Q: An arginine stands out on a helix near the start of the target, methylated-DNA--protein-cysteine methyltransferase from Sordariomycetes.

The target sequence is: MQAQLLRLIAQSQRTPFEKRVWAALCQVPRGRVTTYGLLSAHLGTSPRAVGNALRRNPFAPQVPCHRVVATGGALGGFKGSWPRDGEGITIAEKRSLLRAEGGRVDGRGRVLGTVWSGFE

The starting minibinder, 78 residues long, is: SKKERERSRKIFPVYKKLVSLLINYKLSPEIKKKINELLDYIDKNAERFAKMPDEEFKKILKELEKKYKEIEKLVKAQ

Computed backbone of the complex, before any changes:
């Protein structure tokens, strides 16, 4: 389990909202993906706010922001947006991590398969 | 070891609930201290928990859950 990772999140000098996003993200299993919409619905917030928190993730890839995709499997974030600078990961890194975890990505760069939504 | 992983798995739910209090609530320094002391206790005793008899471990789990409930009440009363 990722007990130490959750404690690092809790101890970080980050906003409470960012910590809630990152802690929830730790629930997404290796080899699975979820969507900005499902994560934001779980947290009672907007997909845009979730996307902003993912771009600021200082714990990538251990806190797995790469496992969040747009509806339809697109890697570029909500409405095509994805971090290109800052603390997050690039689209190329996201694709590589997803493939290493056993995910399938089609010729258009979309993640295939059913999305995970088992947030607690 | 296998035993250590099994016992960590049984502790993780209460550990996660304690961390969730730190994340989800604005806490007084006193309550933060109580939570962190309990998390430190768990972290420092993982090897001991793995080696103790099953009945003693079951009692430890019950005590941890009780302490969580006491802390949760304090958090919700502030």
């Amino acid at each position: 389990m990722q007990a130490q990772l959750l404690r690092l999140i809790a101890q970080s000098q980050r906003t409470p909202f960012e910590k809630r996003v990152w802690a929830a993200l730790c629930q997404v299993p290796r080899g699975r993906v979820t969507t900005y919409g499902l994560l934001s619905a779980h947290l009672g917030t907007s997909p845009r706010a979730v996307g902003n928190a993912l771009r600021r993730n200082p714990f990538a890839p251990q806190v797995p922001c790469h496992r969040v995709v747009a509806t339809g499997g697109a890697l570029g974030g909500f409405k095509g947006s994805w971090p290109r600078d800052g603390e997050g990961i690039t689209i190329a890194e996201k694709r590589s991590l997803l493939r290493a975890e056993g995910g399938r990505v089609d010729g258009r760069g979309r993640v295939l398969g059913t999305v995970w939504s088992g947030f607690e | 070891s296998k035993k250590e992983r099994e016992r960590s798995r049984k502790i993780f739910p209460v550990y996660k609930k304690l961390v969730s209090l730190l994340i989800n609530y604005k806490l007084s320094p006193e309550i933060k201290k109580k939570i962190n002391e309990l998390l430190d206790y768990i972290d420092k005793n993982a090897e001991r928990f793995a080696k103790m008899p099953d009945e003693e471990f079951k009692k430890i789990l019950k005590e941890l859950e009780k302490k969580y409930k006491e802390i949760e009440k304090l958090v919700k009363a502030q």

What kind of evidence is there about this pair?

A: The structures and binding outcomes are all computed predictions, and none is measured. Each trial alters the best binder so far, called the parent sequence.

Q: What does p.Asn36Asp do, in the binder's second helix?

A: Asn36 has no assignable contacts, since the starting design cannot be placed reliably on the target. The variant ranks better and becomes the parent sequence. Asp36 forms a salt bridge and a backbone hydrogen bond with target Arg7, so pairing opposite charges probably helps anchor the binder.

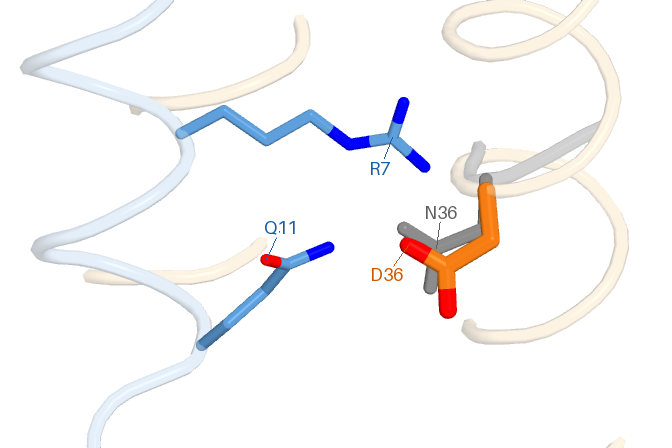
The p.Asn36Asp substitution, with the old side chain gray, the new one orange, and target Arg7 and Gln11 blue. Only one of the repeated predictions is pictured each time, with dashes for its possible hydrogen bonds; the discussion ignores those that don't recur across predictions.

Q: And p.Leu22Arg, in the first helix?

A: Leu22 rests against target Ala10. Computed binding goes down sharply, and no dependable pose remains. A long, charged side chain probably suits that small nonpolar spot poorly.

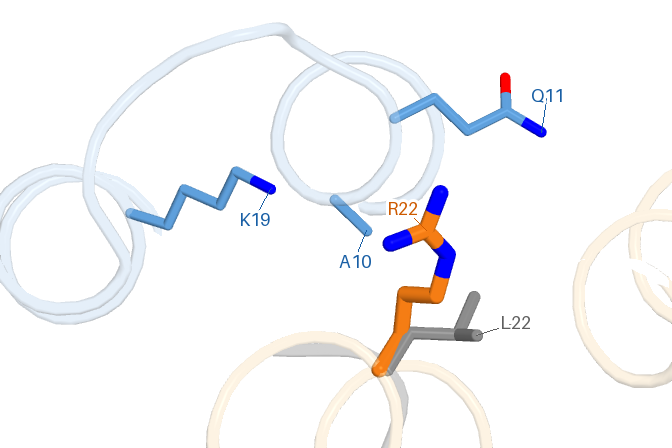
The p.Leu22Arg substitution with target Ala10, Gln11 and Lys19.

Q: What about p.Leu39Val, in the second helix?

A: Leu39 lies against target Arg7. This variant scores far below the parent sequence and has no reliable placement. Valine may be too short to reach the arginine, and it also favors helices less than leucine does.

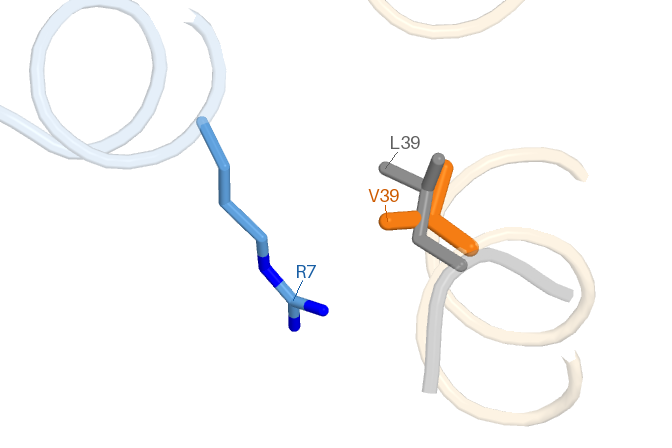
The p.Leu39Val substitution beside target Arg7.

Q: How does p.Val19Thr fare?

A: Val19, in the first helix, touches target Leu6. The design ranks far worse, with its position uncertain. Threonine is about valine's size, so the likely problem is a hydroxyl entering a hydrophobic contact.

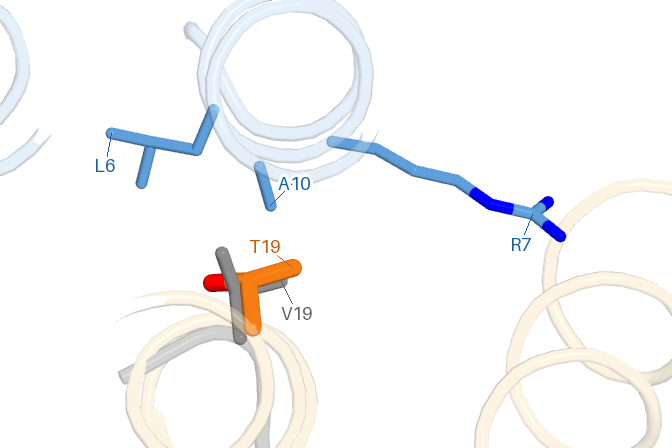
The p.Val19Thr substitution with target Leu6, Arg7 and Ala10.

Q: What if p.Phe12Ile, p.Val19Glu and p.Asp36Trp come together?

A: Phe12, in the first helix, contacts target Gln2, Ala3 and Leu6; Val19 also meets Leu6, and Asp36 pairs with target Arg7. Computed binding goes down steeply, leaving no trustworthy pose. Losing a ring, burying a charge or removing a salt bridge could each hurt, and this trial cannot separate them.

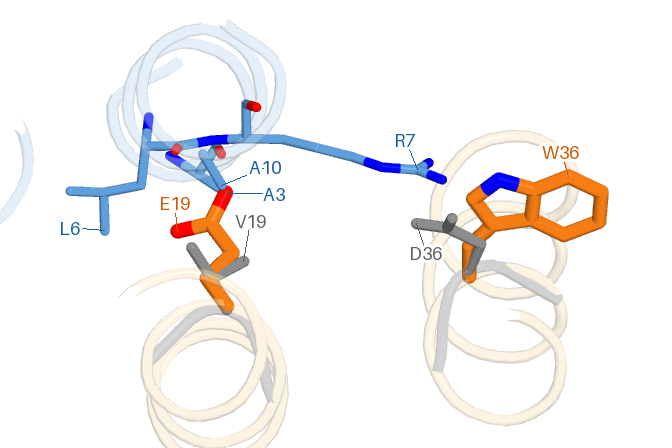
The p.Asp36Trp and p.Val19Glu substitutions laid onto the earlier design's pose, with target Ala3, Leu6, Arg7 and Ala10.

Q: What happens with p.Asn24Asp?

A: Asn24, in the first helix, leans on target Arg20. The variant scores above the parent sequence and replaces it. Asp24 makes a salt bridge with Arg20, which apparently outweighs binder Ile23 losing touch with that same arginine.

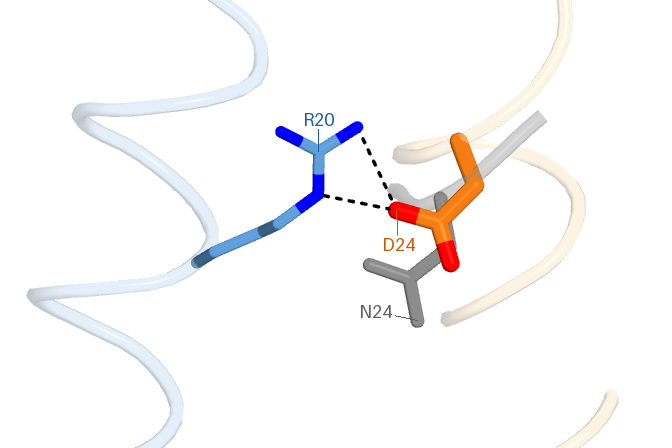
The p.Asn24Asp substitution beside target Arg20.

Q: And p.Leu39Asp?

A: Leu39 still lies along target Arg7. The result ranks far worse, and the binder has no settled placement. Although aspartate could pair with arginine, this position seems to need a broad nonpolar surface against it instead.

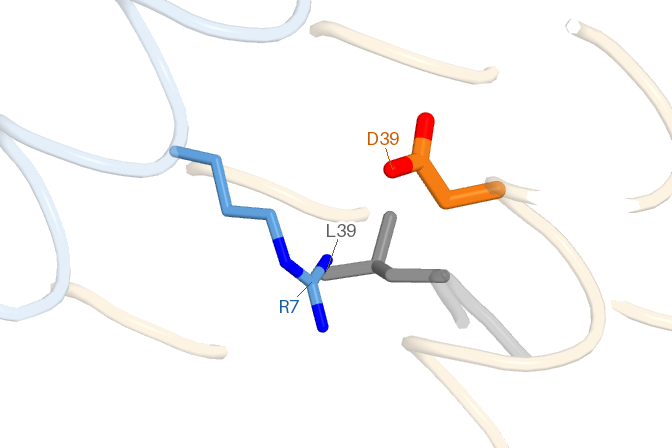
The p.Leu39Asp substitution beside target Arg7.

Q: What does p.Tyr15Trp do?

A: Tyr15, in the first helix, sits against target Ala3 and Arg7. Computed binding goes down. Trp15 keeps both contacts, and binder Leu22, Ile23 and Asp36 gain contacts with target Lys19, Arg20 and Gln11, respectively. However, binder Phe12 loses target Gln2, Ala3 and Leu6, suggesting that the larger ring shifts that end of the helix away.

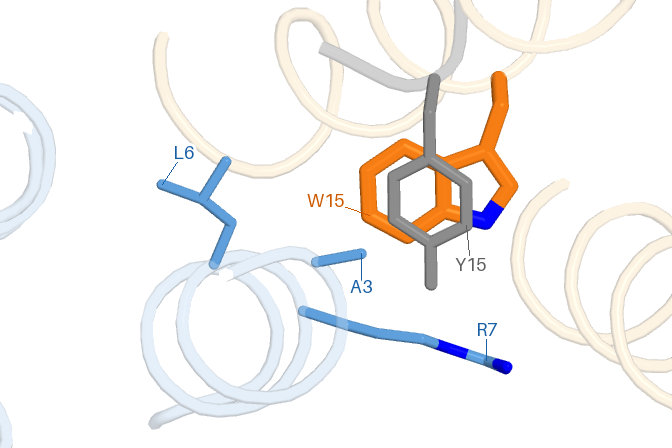
The p.Tyr15Trp substitution with target Ala3, Leu6 and Arg7.

Q: How about p.Leu39Tyr?

A: The leucine's partner is target Arg7, and the replacement scores below the parent sequence. Tyr39 touches target Ala3 and Arg7 and hydrogen-bonds to the Ala3 backbone. Meanwhile, Arg7 loses its backbone hydrogen bond with binder Asp36 and its salt bridge with binder Asp43. Accommodating the hydroxyl may disturb that network.

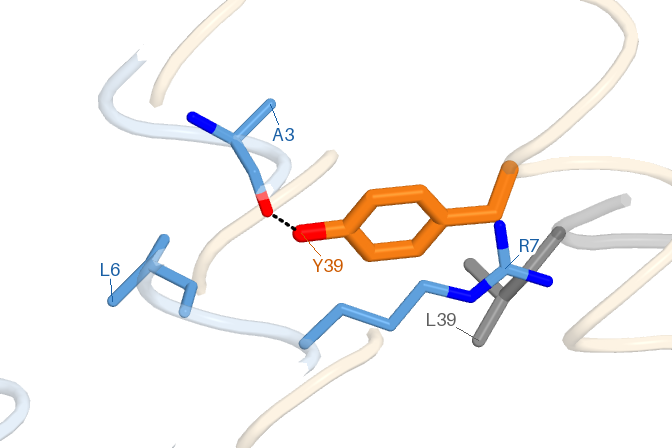
The p.Leu39Tyr substitution with target Ala3, Leu6 and Arg7.

Q: What comes of p.Tyr15Gly?

A: Tyr15 covers target Ala3 and Arg7. The variant ranks far worse and cannot be positioned with confidence. Glycine removes the ring and tends to loosen helices, and both effects may contribute.

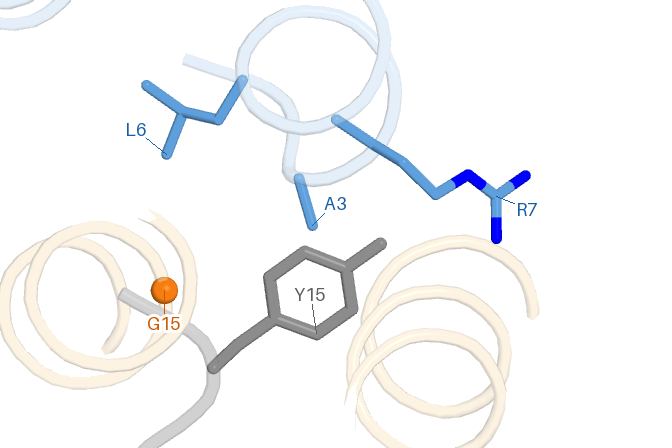
The p.Tyr15Gly substitution with target Ala3, Leu6 and Arg7.

Q: And p.Asp24Trp?

A: Asp24 holds the salt bridge to target Arg20. With tryptophan, computed binding goes down. Trp24 and binder Ile23 both touch Arg20, and binder Val19 reaches target Arg7, but the added packing apparently cannot replace the charge pair.

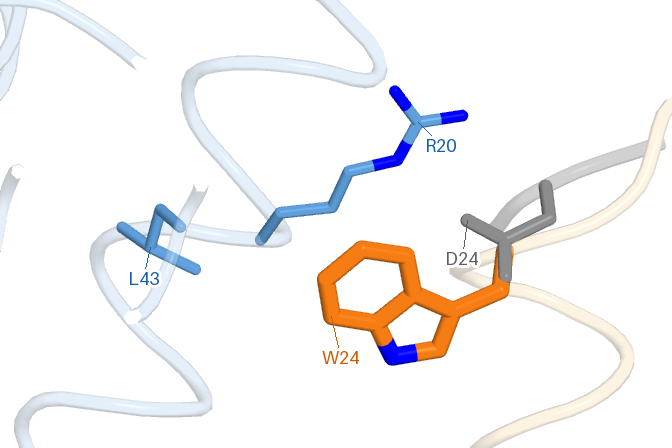
The p.Asp24Trp substitution with target Arg20 and Leu43.

Q: How does p.Leu39Phe fare?

A: Leu39 again starts against target Arg7. This design ranks far better and becomes the parent sequence, carrying Asp24 and Asp36 along. Phe39 keeps the Arg7 contact, and binder Asp36 gains a hydrogen bond to target Gln11. A flat aromatic face suits arginine, and phenylalanine may supply one without the complication of tyrosine's hydroxyl.

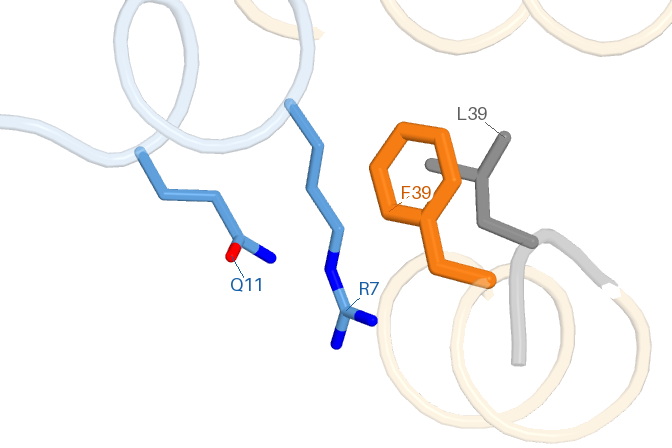
The p.Leu39Phe substitution with target Arg7 and Gln11.

Q: What about p.Asp36Asn, which restores the starting residue?

A: Asp36 engages target Arg7 and Gln11. The reversion scores below the parent sequence. Asn36 keeps the hydrogen bond to Gln11 but loses both the salt bridge and the backbone hydrogen bond with Arg7. Because the side chains are similar in shape, charge is the likely difference.

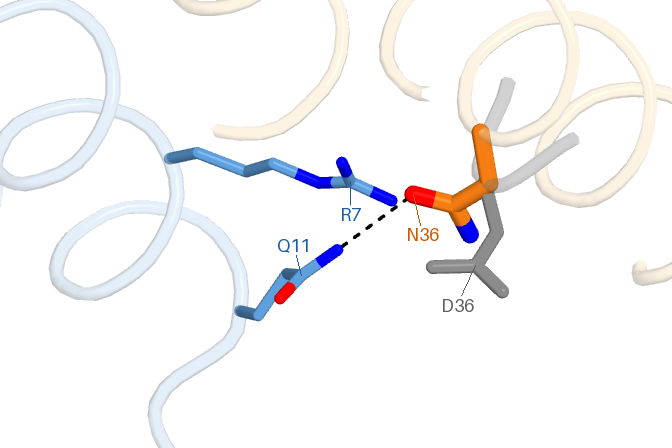
The p.Asp36Asn substitution with target Arg7 and Gln11.

Q: What does p.Phe39Val do?

A: Phe39 presses against target Arg7. Computed binding goes down by a large margin, and no credible pose emerges. As when it replaces leucine, valine seems too small for this space.

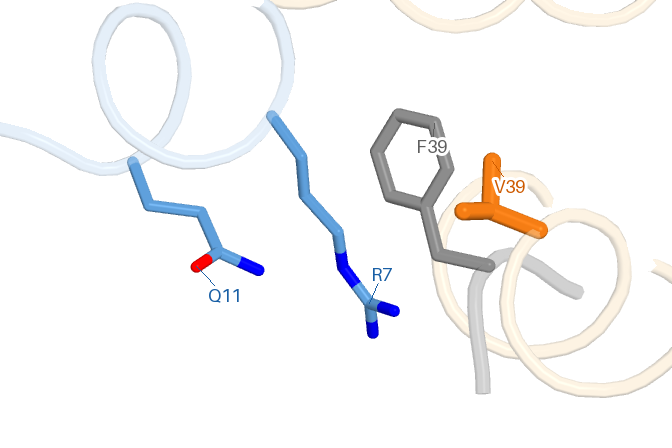
The p.Phe39Val substitution with target Arg7 and Gln11.

Q: What if the binder takes p.Arg7Gln, p.Asp24Glu and p.Ala46Pro together?

A: The binder's own Arg7, in the first helix, and Ala46, in the second, make no lasting target contact, while Asp24 pairs with target Arg20. The combination ranks better, so all three enter the parent sequence. Glu24 retains the salt bridge, and neither Gln7 nor Pro46 touches the target consistently. Glutamate's longer reach might help, but the contacts do not explain the gain, and no single substitution can take the credit.

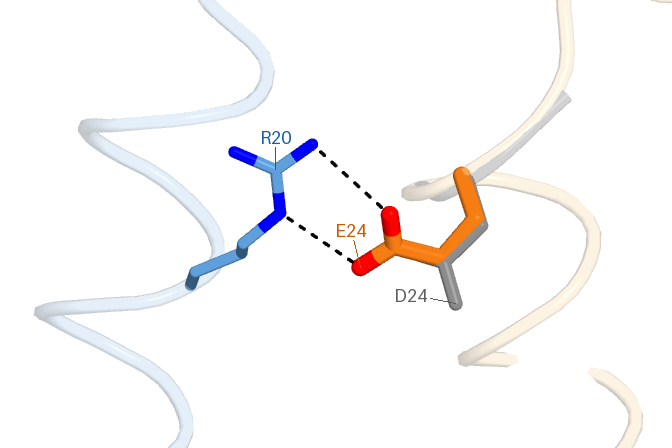
The p.Asp24Glu substitution beside target Arg20.

Q: And p.Asp43Tyr?

A: Asp43, in the second helix, touches and hydrogen-bonds to target Gln4 and forms a salt bridge with target Arg7. The variant scores far below the parent sequence, with no reliable pose. A bulky, neutral ring probably cannot maintain those polar links.

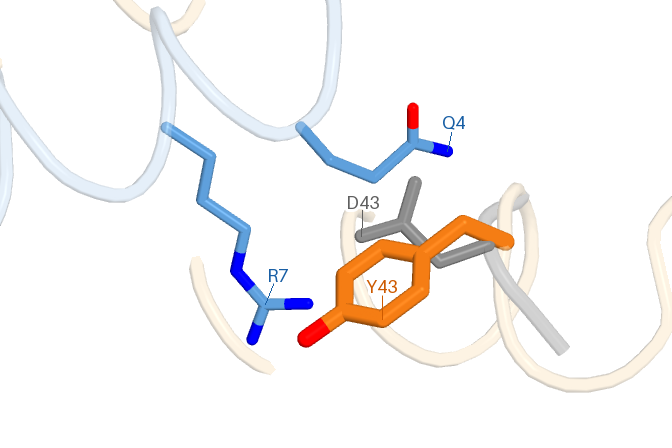
The p.Asp43Tyr substitution laid onto the earlier design's pose, with target Gln4 and Arg7.

Q: Which design is best overall?

A: The one carrying p.Arg7Gln, p.Asn24Glu, p.Asn36Asp, p.Leu39Phe and p.Ala46Pro. It ranks far better than the start, and its interface is predicted with confidence.

Its sequence is: SKKEREQSRKIFPVYKKLVSLLIEYKLSPEIKKKIDELFDYIDKNPERFAKMPDEEFKKILKELEKKYKEIEKLVKAQ

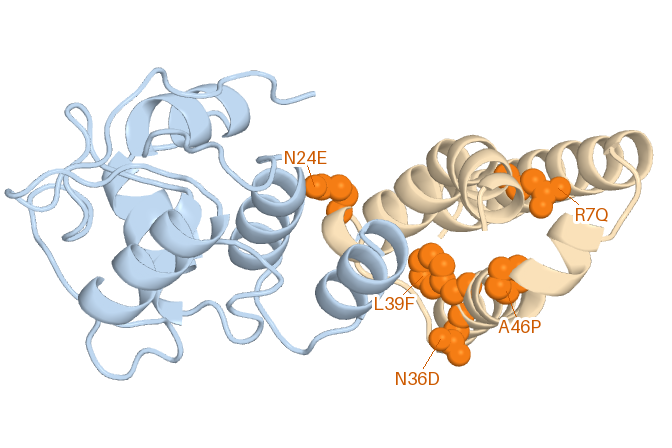
The whole final complex, with the target pale blue, the binder pale orange, and side chains that differ from the start as orange spheres.

Q: What does this target want from a binder?

A: The predictions favor surrounding target Arg7 with acids and rings. Binder Asp36, Asp40 and Asp43 form salt bridges with it, while Tyr15 and Phe39 lie against it. Asp36 and Asp43 also hydrogen-bond to target Gln11 and Gln4, respectively, and an acid at binder position 24 pairs with target Arg20.

They also favor a nonpolar face on the first helix, where binder Phe12, Val19, Leu22 and Ile23 together cover target Ala3, Leu6, Ala10 and Lys19. The case for Ile23 and Asp40 rests on modelled contacts alone, and Phe12 is never changed by itself.

The predictions argue against polar or charged residues at binder positions 19 and 22, and against neutral replacements for the acids at 24, 36 and 43. The choice of ring matters too: position 15 prefers tyrosine to tryptophan or glycine, while position 39 prefers phenylalanine to leucine or tyrosine and fares especially poorly with valine or aspartate.